Student: What is the starting design, and how does it sit on its target?

The target is a DUF503 domain-containing protein from Bacillota, possibly one domain of it: MFIYLLEVELLLEDCYSLKDKRRIIRSILDYARNQLKISSCEISNHDTYNLTRLGFVTISNQRNLAKDMLEQWLERIISYYPVQLQHYIIEER

The binder is an antibody Fv: VH: QVQLVQSGAEVKKPGASVKLSCKASGYDFSDDYINWVRQAPGQGLEWIGRILPGIDYASYAQKFQGRATLTADESTSTAYMELSSLRSEDTAVYFCARSPIYPFLPDSGYWGQGTLVTVSS VL: DIQMTQSPSSLSASVGDRVTITCRASQSVSSYLNWYQQKPGKAPKLLIYAASSLESGVPSRFSGSGSGTDFTLTISSLQPEDFATYYCQQSSSKPWTFGQGTKVEIK

A model of the two together, with the target as the first chain:
């Protein structure tokens, strides 16, 4: 059994309100929960309108499958959403 | 209902620019992407770029970087695509398409009717 | 850019036939793959999103399958209104890229 964590720090490009930030973040977190079936949350920067830190956790009986899913999800986040990647960590837990 | 209504056909000479419009209705224009996709006669589909009108955020395929400019006017719920330095290979039907950020649809289920741009000498 | 390759480029089929169209990505797109139908002079119509989810209002004879690099659109029993060109499209990475299209024609 393999458990992987993705932590990602994102700058929201041209975002000037907490309302716009929360809409984007809610979409990212809800997509992860509902389409990818993984656990997700905002870790920090809840009150900063252009910066967020998000966490995602998945489990598999195959090490590469869990890691690959999170890497592909990271690529999806940065390619679909109006965000710029600042930092990330993918770790086995 | 979501609708995207595009401007009429254009005829241009090489070297000119064209500015196309896409008027949106039936949803909050500021909250979702407008994508631009073109199709040359008898050819497949090619993504040009997209804009998120609420934060004026545009991104482009590398091929169109520097020639295409995407803008939006929130007061009229209208997205614009300008393509400069036109060549004969830019002759195509140009579509706009909505991609919602929320809810969970990562694609374009709503398309405008298309605008034919003809570039000829 | 992720290259999307469809097979076949065209096919001829009769009403009632099962039709299978494949799409291969040059690198994994996970499940971020869509299928569109396009008739001459019309905008593309979304059929399948997220590799296998049927768009609202699309007949159940259409189905999608696959993940990673290999994807399939199936029409279980071809109808007269299904003669069109079909495109796959990945939404995993910018730029969005489309397959070259598969034209389904009357035999």
């Amino acid at each position: 059994m393999f458990i992987y964590l993705l932590e990602v720090e994102l700058l929201l490009e041209d975002c000037y309100s907490l309302k716009d930030k929360r809409r984007i973040i809610r979409s990212i977190l809800d997509y992860a929960r509902n389409q990818l079936k993984i656990s997700s949350c905002e870790i920090s920067n809840h009150d900063t309108y252009n910066l967020t830190r998000l966490g995602f956790v998945t489990i598999s009986n195959q090490r590469n499958l869990a890691k690959d899913m999170l890497e592909q999800w990271l690529e999806r986040i940065i390619s679909y959403y109006p965000v710029q990647l600042q930092h990330y960590i993918i770790e086995e837990r | 209902q979501v609708q995207l209504v595009q401007s009429g056909a254009e005829v241009k000479k090489p070297g000119a620019s064209v500015k196309l419009s896409c008027k949106a209705s039936g949803y909050d224009f500021s909250d979702d992407y407008i994508n631009w996709v073109r199709q040359a006669p008898g050819q497949g589909l090619e993504w040009i770029g997209r804009i998120l009108p609420g934060i004026d955020y545009a991104s482009y395929a590398q091929k169109f970087q520097g020639r295409a400019t995407l803008t939006a006017d929130e007061s009229t719920s209208t997205a614009y695509m300008e393509l400069s330095s036109l060549r004969s290979e830019d002759t195509a039907v140009y579509f706009c398409a909505r991609s919602p950020i929320y809810p969970f649809l990562p694609d374009s289920g709503y398309w405008g009717q298309g605008t034919l741009v003809t570039v000829s000498s | 850019d992720i290259q999307m390759t469809q097979s076949p480029s065209s096919l001829s089929a009769s009403v009632g036939d099962r039709v299978t169209i494949t799409c291969r990505a040059s690198q994994s797109v996970s499940s971020y793959l869509n299928w569109y139908q396009q008739k001459p002079g019309k905008a593309p119509k979304l059929l399948i999103y997220a590799a296998s989810s049927l768009e609202s209002g699309v007949p159940s004879r259409f189905s999608g399958s696959g993940s990673g690099t290999d994807f399939t659109l199936t029409i279980s029993s071809l109808q007269p209104e299904d003669f069109a060109t079909y495109y796959c499209q990945q939404s995993s990475s910018k730029p969005w890229t489309f397959g070259q299209g598969t034209k389904v024609e009357i035999k």

Tutor: All structures and binding effects here are computed estimates, unconfirmed by experiment. Numbering runs sequentially along each chain, and residues without a heavy-chain or light-chain label are the target's. The antibody lies across a largely helical surface. Its heavy-chain loops reach R23, S27 and the stretch from Y80 to P82, while its light-chain loops meet Q72, E75 and R76.

Student: The first candidate has heavy-chain D to P at position 32, I to D at 101 and Y to F at 102, plus light-chain S to D at 30. The originals touch R23, S27 and Y81, the helix from R23 to D30, and Q72, respectively. What happens?

Tutor: Predicted affinity is lower, and no reliable pose emerges. Losing a salt bridge and putting charge beside Y81 could both contribute.

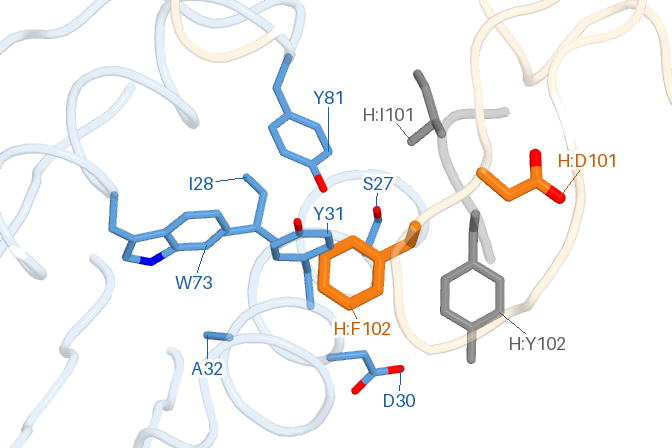
Heavy-chain Y to F at 102 and I to D at 101 on the earlier pose near S27 and Y81, with old side chains gray, new ones orange and target residues blue. These views use one predicted model apiece and draw its polar contacts as dashes; the text follows the consensus of the predictions, so the two can differ.

Student: What about heavy-chain L to I at position 105 and light-chain W to T at 96? The leucine grazes Y80, and the tryptophan rests against it.

Tutor: Predicted affinity is much higher, making this the best design so far. Neither replacement keeps a lasting target contact, but light-chain Y32 gains L36. Removing bulk may let the loops settle better, though that is an inference.

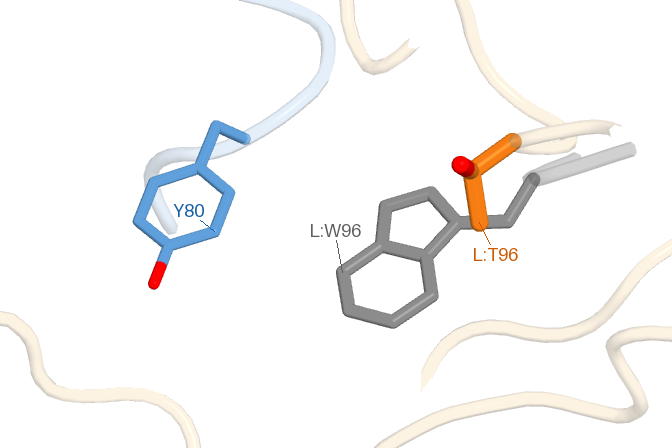
Light-chain W to T at 96, beside Y80.

Student: From there, take light-chain Y to F at position 49, a framework site without steady target contact, and S to P at 91, where serine hydrogen-bonds to R76.

Tutor: That gives lower predicted affinity. The phenylalanine stays out of contact, and proline merely leans on R76, so the missing hydrogen bond is a plausible cause.

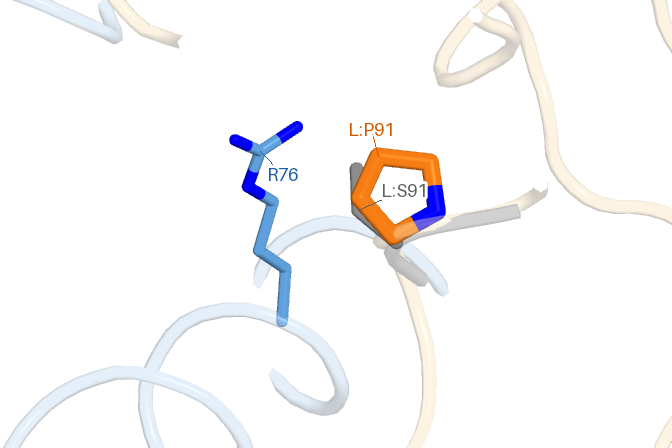
Light-chain S to P at 91, beside R76.

Student: Next come heavy-chain D to Y at position 31, I to D at 101 and F to A at 104, with light-chain S to Q at 91. In order, the originals meet R23; I24, S27 and Y81; Y31 and N34; and R76.

Tutor: Predicted affinity is far lower, and the antibody sits differently. The aspartate pairs with R76 and the tyrosine reaches S27 and Y31, while the alanine and glutamine lose contact. These new interactions apparently cannot replace the original fit.

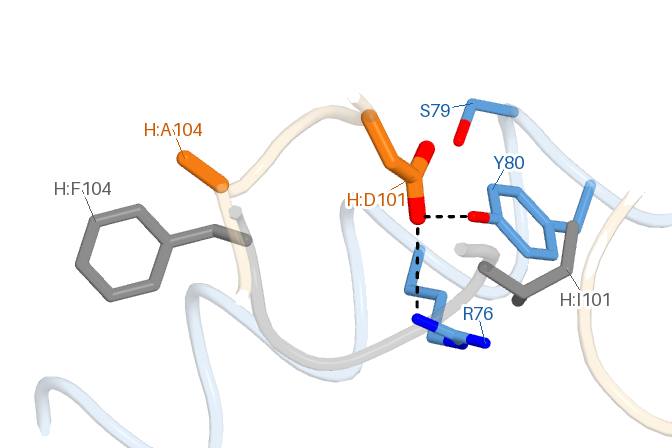
Heavy-chain I to D at 101 and F to A at 104 near R76 and Y80, with the old binder overlaid on the new pose.

Student: And heavy-chain Y to L at position 102 with light-chain S to R at 91? The tyrosine lies along R23 to D30, and the serine bonds to R76.

Tutor: The antibody has no dependable pose, and predicted affinity is much lower. Arginine might repel R76, while leucine lacks the tyrosine's broad ring.

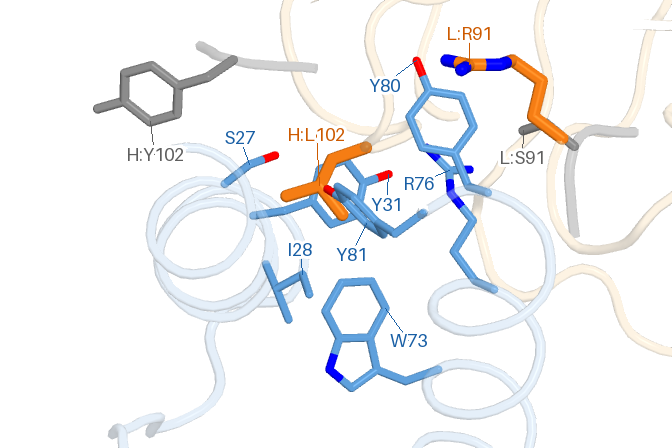
Heavy-chain Y to L at 102 and light-chain S to R at 91 on the earlier pose, near S27 and R76.

Student: Consider heavy-chain D to G at position 56, A to T at 58, P to S at 103 and S to F at 108. None of these sites steadily touches the target.

Tutor: Predicted affinity is higher, so this becomes the best design so far. The replacements make no lasting contacts either, but heavy-chain Y102 gains I24 and light-chain S28 bonds to D68, while heavy-chain I55 leaves P82. The benefit may come indirectly through loop shape.

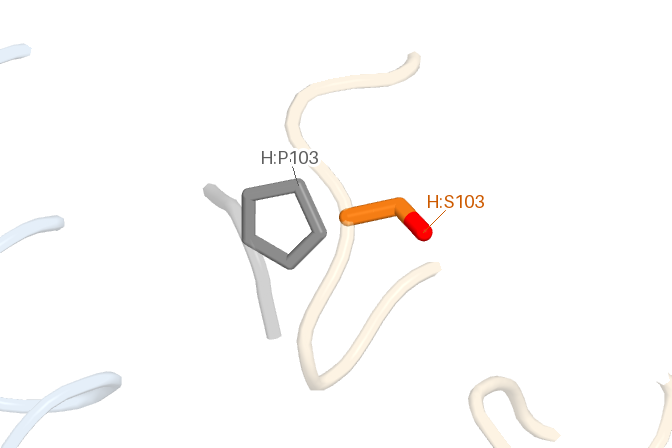
Heavy-chain P to S at 103, with no target residue near enough to draw.

Student: On that design, try light-chain Y to F at position 32 and S to L at 93. The tyrosine touches Y31, L36, Q72 and R76, and the serine hydrogen-bonds to E75.

Tutor: Predicted affinity is far lower. Phenylalanine keeps only Y31 and R76, and leucine touches E75 without bonding. Both mutations remove a hydroxyl, which this partly polar surface may need.

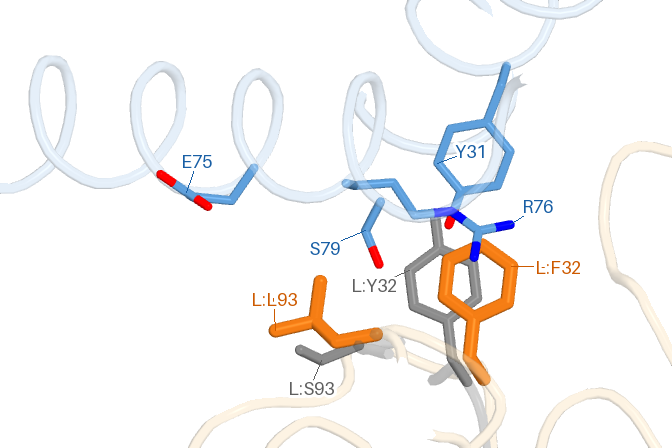
Light-chain Y to F at 32 and S to L at 93 near Y31, E75 and R76, with the old binder overlaid on the new pose.

Student: What about heavy-chain Y to R at both positions 33 and 102? The former lies against Y80 and bonds to its backbone, and the latter rests on R23 and I24.

Tutor: Much lower predicted affinity follows, with no trustworthy pose. Flexible, positive side chains probably substitute poorly for rings, especially beside R23.

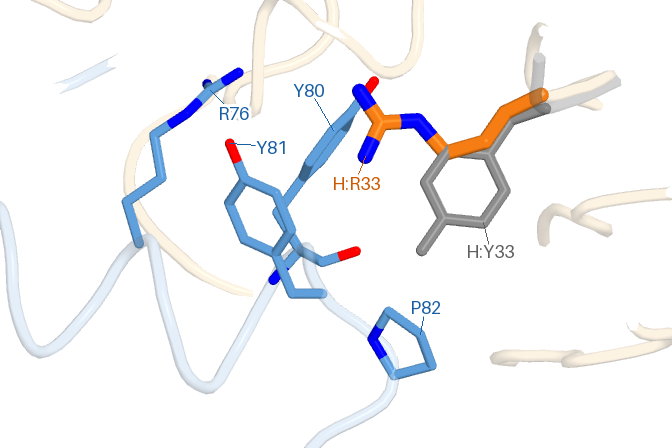
Heavy-chain Y to R at 33 on the earlier pose, near Y80 and P82.

Student: Another candidate combines heavy-chain D to L at position 31 and I to A at 101 with light-chain Y to Q at 32 and S to D at 92. The originals engage R23; S27, Y81 and P82; the patch around Y31; and Q72.

Tutor: Predicted affinity is far lower, and placement is uncertain. A salt bridge and substantial packing are at stake together, so no single mutation can be blamed.

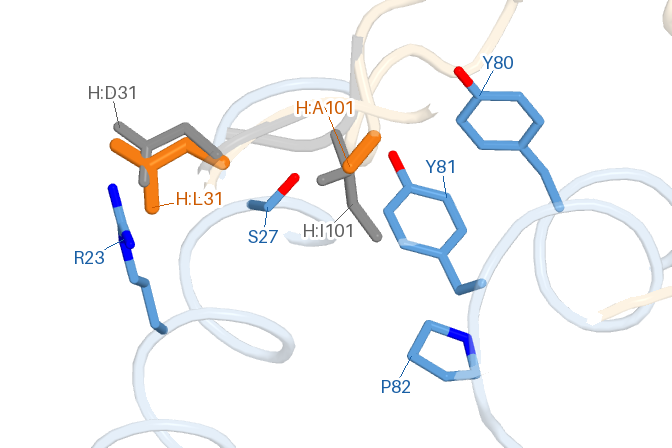
Heavy-chain I to A at 101 and D to L at 31 on the earlier pose, near R23 and Y81.

Student: How about heavy-chain Y to I at position 102, which touches R23 and I24, and light-chain S to T at 30, which touches Q72?

Tutor: The pair has lower predicted affinity. Threonine keeps Q72, but isoleucine retains only R23, and light-chain S28 loses its bond to D68. The smaller isoleucine may cover the helix less well.

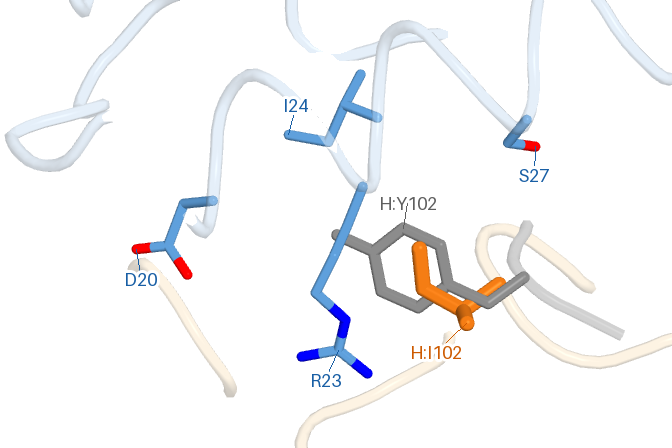
Heavy-chain Y to I at 102, near R23 and I24.

Student: Now take heavy-chain R to Y at position 50 and F to T at 104, plus light-chain S to Y at 28 and S to Q at 91. The arginine meets S79 and Y80, the phenylalanine brushes D30 and N34, and the serines bond to D68 and R76, respectively.

Tutor: Predicted affinity is much lower. Heavy-chain Y50 bonds to the target backbone, but the threonine loses contact. Light-chain Y28 only packs on D68 and Q72, and the glutamine holds R76 only through its own backbone. Losing the serines' bonds probably contributes.

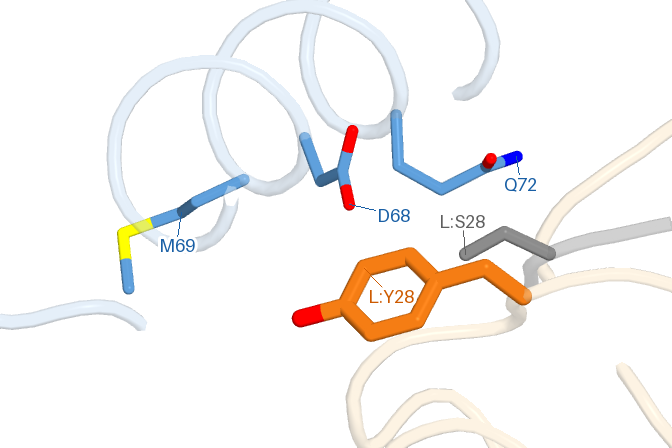
Light-chain S to Y at 28, near D68 and Q72.

Student: And heavy-chain D to T at position 31, where aspartate pairs with R23, together with light-chain Y to R at 32, in the patch between Y31 and R76?

Tutor: Here predicted affinity is far lower. Threonine touches R23 without a salt bridge, and the new arginine brings like charge close to R76, which loses its bond to light-chain S91. Charge mismatch is a likely factor.

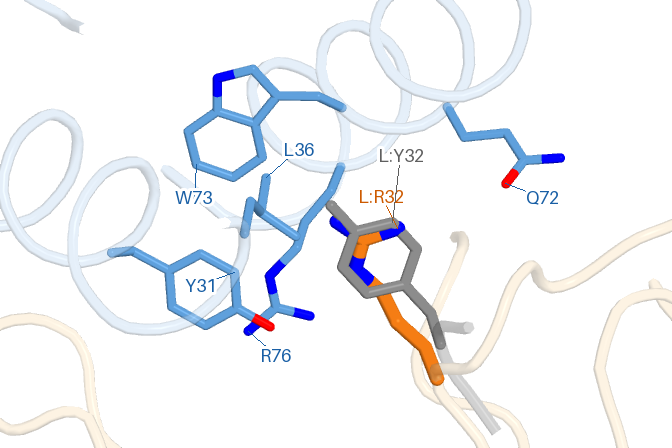
Light-chain Y to R at 32, near Y31 and R76.

Student: Suppose we make heavy-chain R to L at position 50 and P to M at 100, with light-chain V to Q at 29 and S to R at 92. Both heavy-chain originals contact Y80, the valine skims Q72, and the serine bonds to Q72.

Tutor: Predicted affinity is much lower, and the pose shifts. Arginine forms a salt bridge with E75 and glutamine still skims Q72, but both heavy-chain replacements lose contact. Disruption around Y80 seems to outweigh the new charge pair.

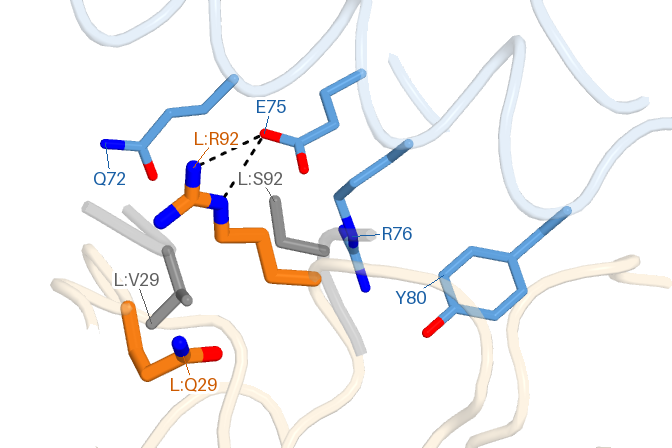
Light-chain S to R at 92 and V to Q at 29, near Q72 and E75.

Student: What about light-chain S to W at position 30 and S to A at 92? The first serine touches Q72, and the second hydrogen-bonds to it.

Tutor: Predicted affinity is higher, and this is now the best design so far. Tryptophan spreads over L36, D68, M69 and Q72, while alanine makes a backbone-to-backbone bond with R76. The large ring plausibly covers a partly hydrophobic patch beyond serine's reach.

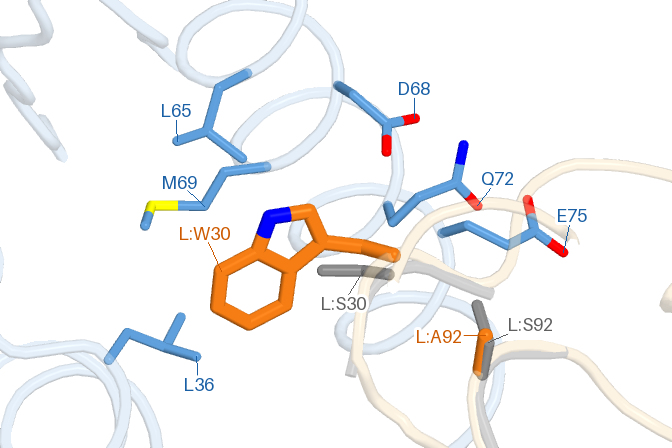
Light-chain S to W at 30 and S to A at 92, near L36, M69 and Q72.

Student: From that design, try heavy-chain I to L at position 105, which lacks steady contact, and light-chain A to S at 92, which bonds to the R76 backbone.

Tutor: Predicted affinity is essentially unchanged, so neither is adopted. Serine regains Q72, and leucine makes no lasting contact. These reversions suggest the earlier gains owe more to light-chain T96 and W30, although their effects could be cancelling.

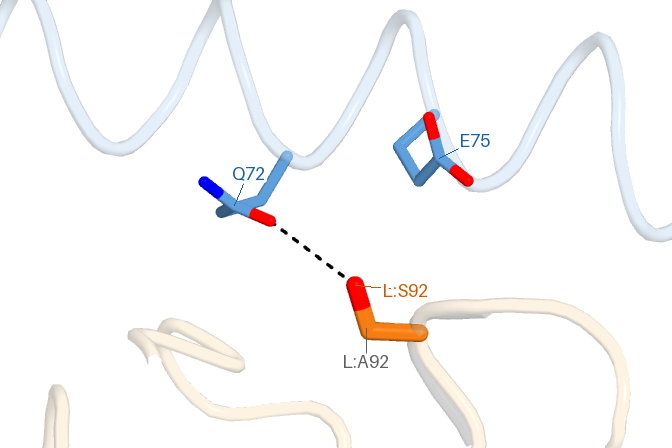
Light-chain A to S at 92, near Q72 and E75.

Student: Next are heavy-chain D to L at position 31, Y to P at 33 and Y to L at 102, with light-chain W to S at 30. The originals contact R23; Y80; R23 and I24; and the patch around M69.

Tutor: No convincing pose appears, and predicted affinity is far lower. Removing the salt bridge along with the aromatic rings probably leaves too little to orient the antibody.

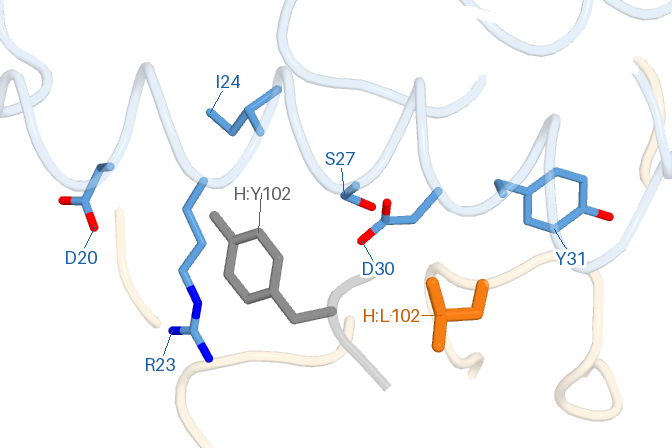
Heavy-chain Y to L at 102 on the earlier pose, near R23 and I24.

Student: And heavy-chain I to L at position 101 with D to S at 107? The isoleucine meets S27, Y81 and P82, and the aspartate forms a salt bridge with R76.

Tutor: Predicted affinity is much lower. Leucine keeps S27 and Y81 but misses P82, and serine loses R76. Either the altered branching or the missing charge could be responsible.

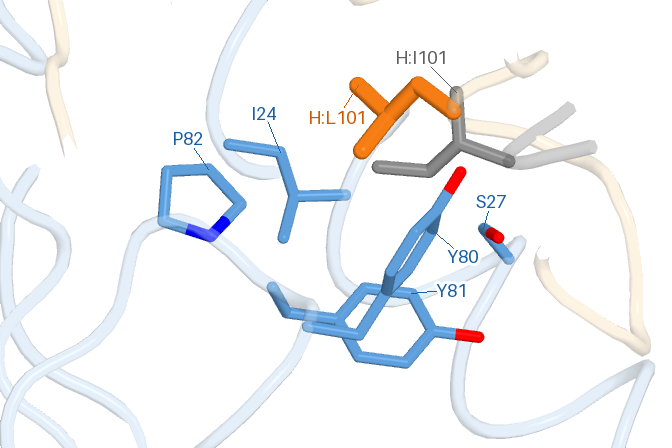
Heavy-chain I to L at 101, near S27, Y81 and P82.

Student: What of heavy-chain S to G at position 99, where serine bonds to Y80, and light-chain Y to L at 32, which touches Y31, L36, Q72, W73 and R76?

Tutor: The result is lower predicted affinity. Glycine loses Y80, leucine keeps only Y31, and the bridge from heavy-chain D107 to R76 disappears. Leucine seems unable to fill the tyrosine's site.

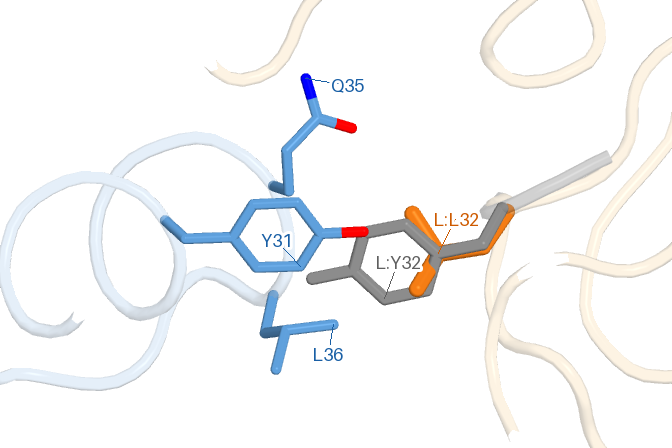
Light-chain Y to L at 32 near Y31 and L36, with the old binder overlaid on the new pose.

Student: Which design is best overall, and what does this target want?

Tutor: The candidate that introduces light-chain W30 and A92 leads, with a confidently modelled interface and much higher predicted affinity than the start. It also carries light-chain T96 and heavy-chain G56, T58, S103, I105 and F108.

Its sequence is: VH: QVQLVQSGAEVKKPGASVKLSCKASGYDFSDDYINWVRQAPGQGLEWIGRILPGIGYTSYAQKFQGRATLTADESTSTAYMELSSLRSEDTAVYFCARSPIYSFIPDFGYWGQGTLVTVSS VL: DIQMTQSPSSLSASVGDRVTITCRASQSVWSYLNWYQQKPGKAPKLLIYAASSLESGVPSRFSGSGSGTDFTLTISSLQPEDFATYYCQQSASKPTTFGQGTKVEIK

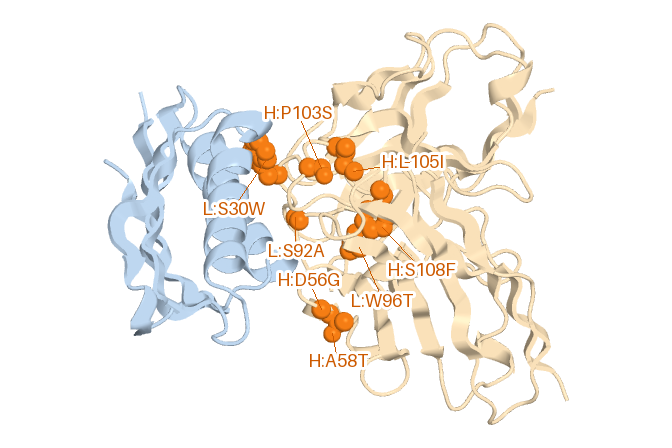
The final complex, with the target pale blue, the binder pale orange and side chains differing from the start as orange spheres.

Tutor: Mutations come in groups, so individual preferences remain inferences. The predictions favor acidic partners for the target's arginines: heavy-chain D31 for R23 and heavy-chain D107 for R76. They favor rings at heavy-chain Y33 against Y80, heavy-chain Y102 against R23 and I24, light-chain Y32 between Y31 and R76, and light-chain W30 over L36 and M69. Heavy-chain I101 suits the nonpolar surface of Y81 and P82. Small hydrogen-bonding serines fit at light-chain 28, 91 and 93, facing D68, R76 and E75, and at heavy-chain 99, facing Y80.

The predictions argue against positive charge beside R23 or R76, tryptophan's bulk at light-chain 96, replacing the contacting tyrosines, and trading the hydrogen bonds around Y80 for a new salt bridge elsewhere.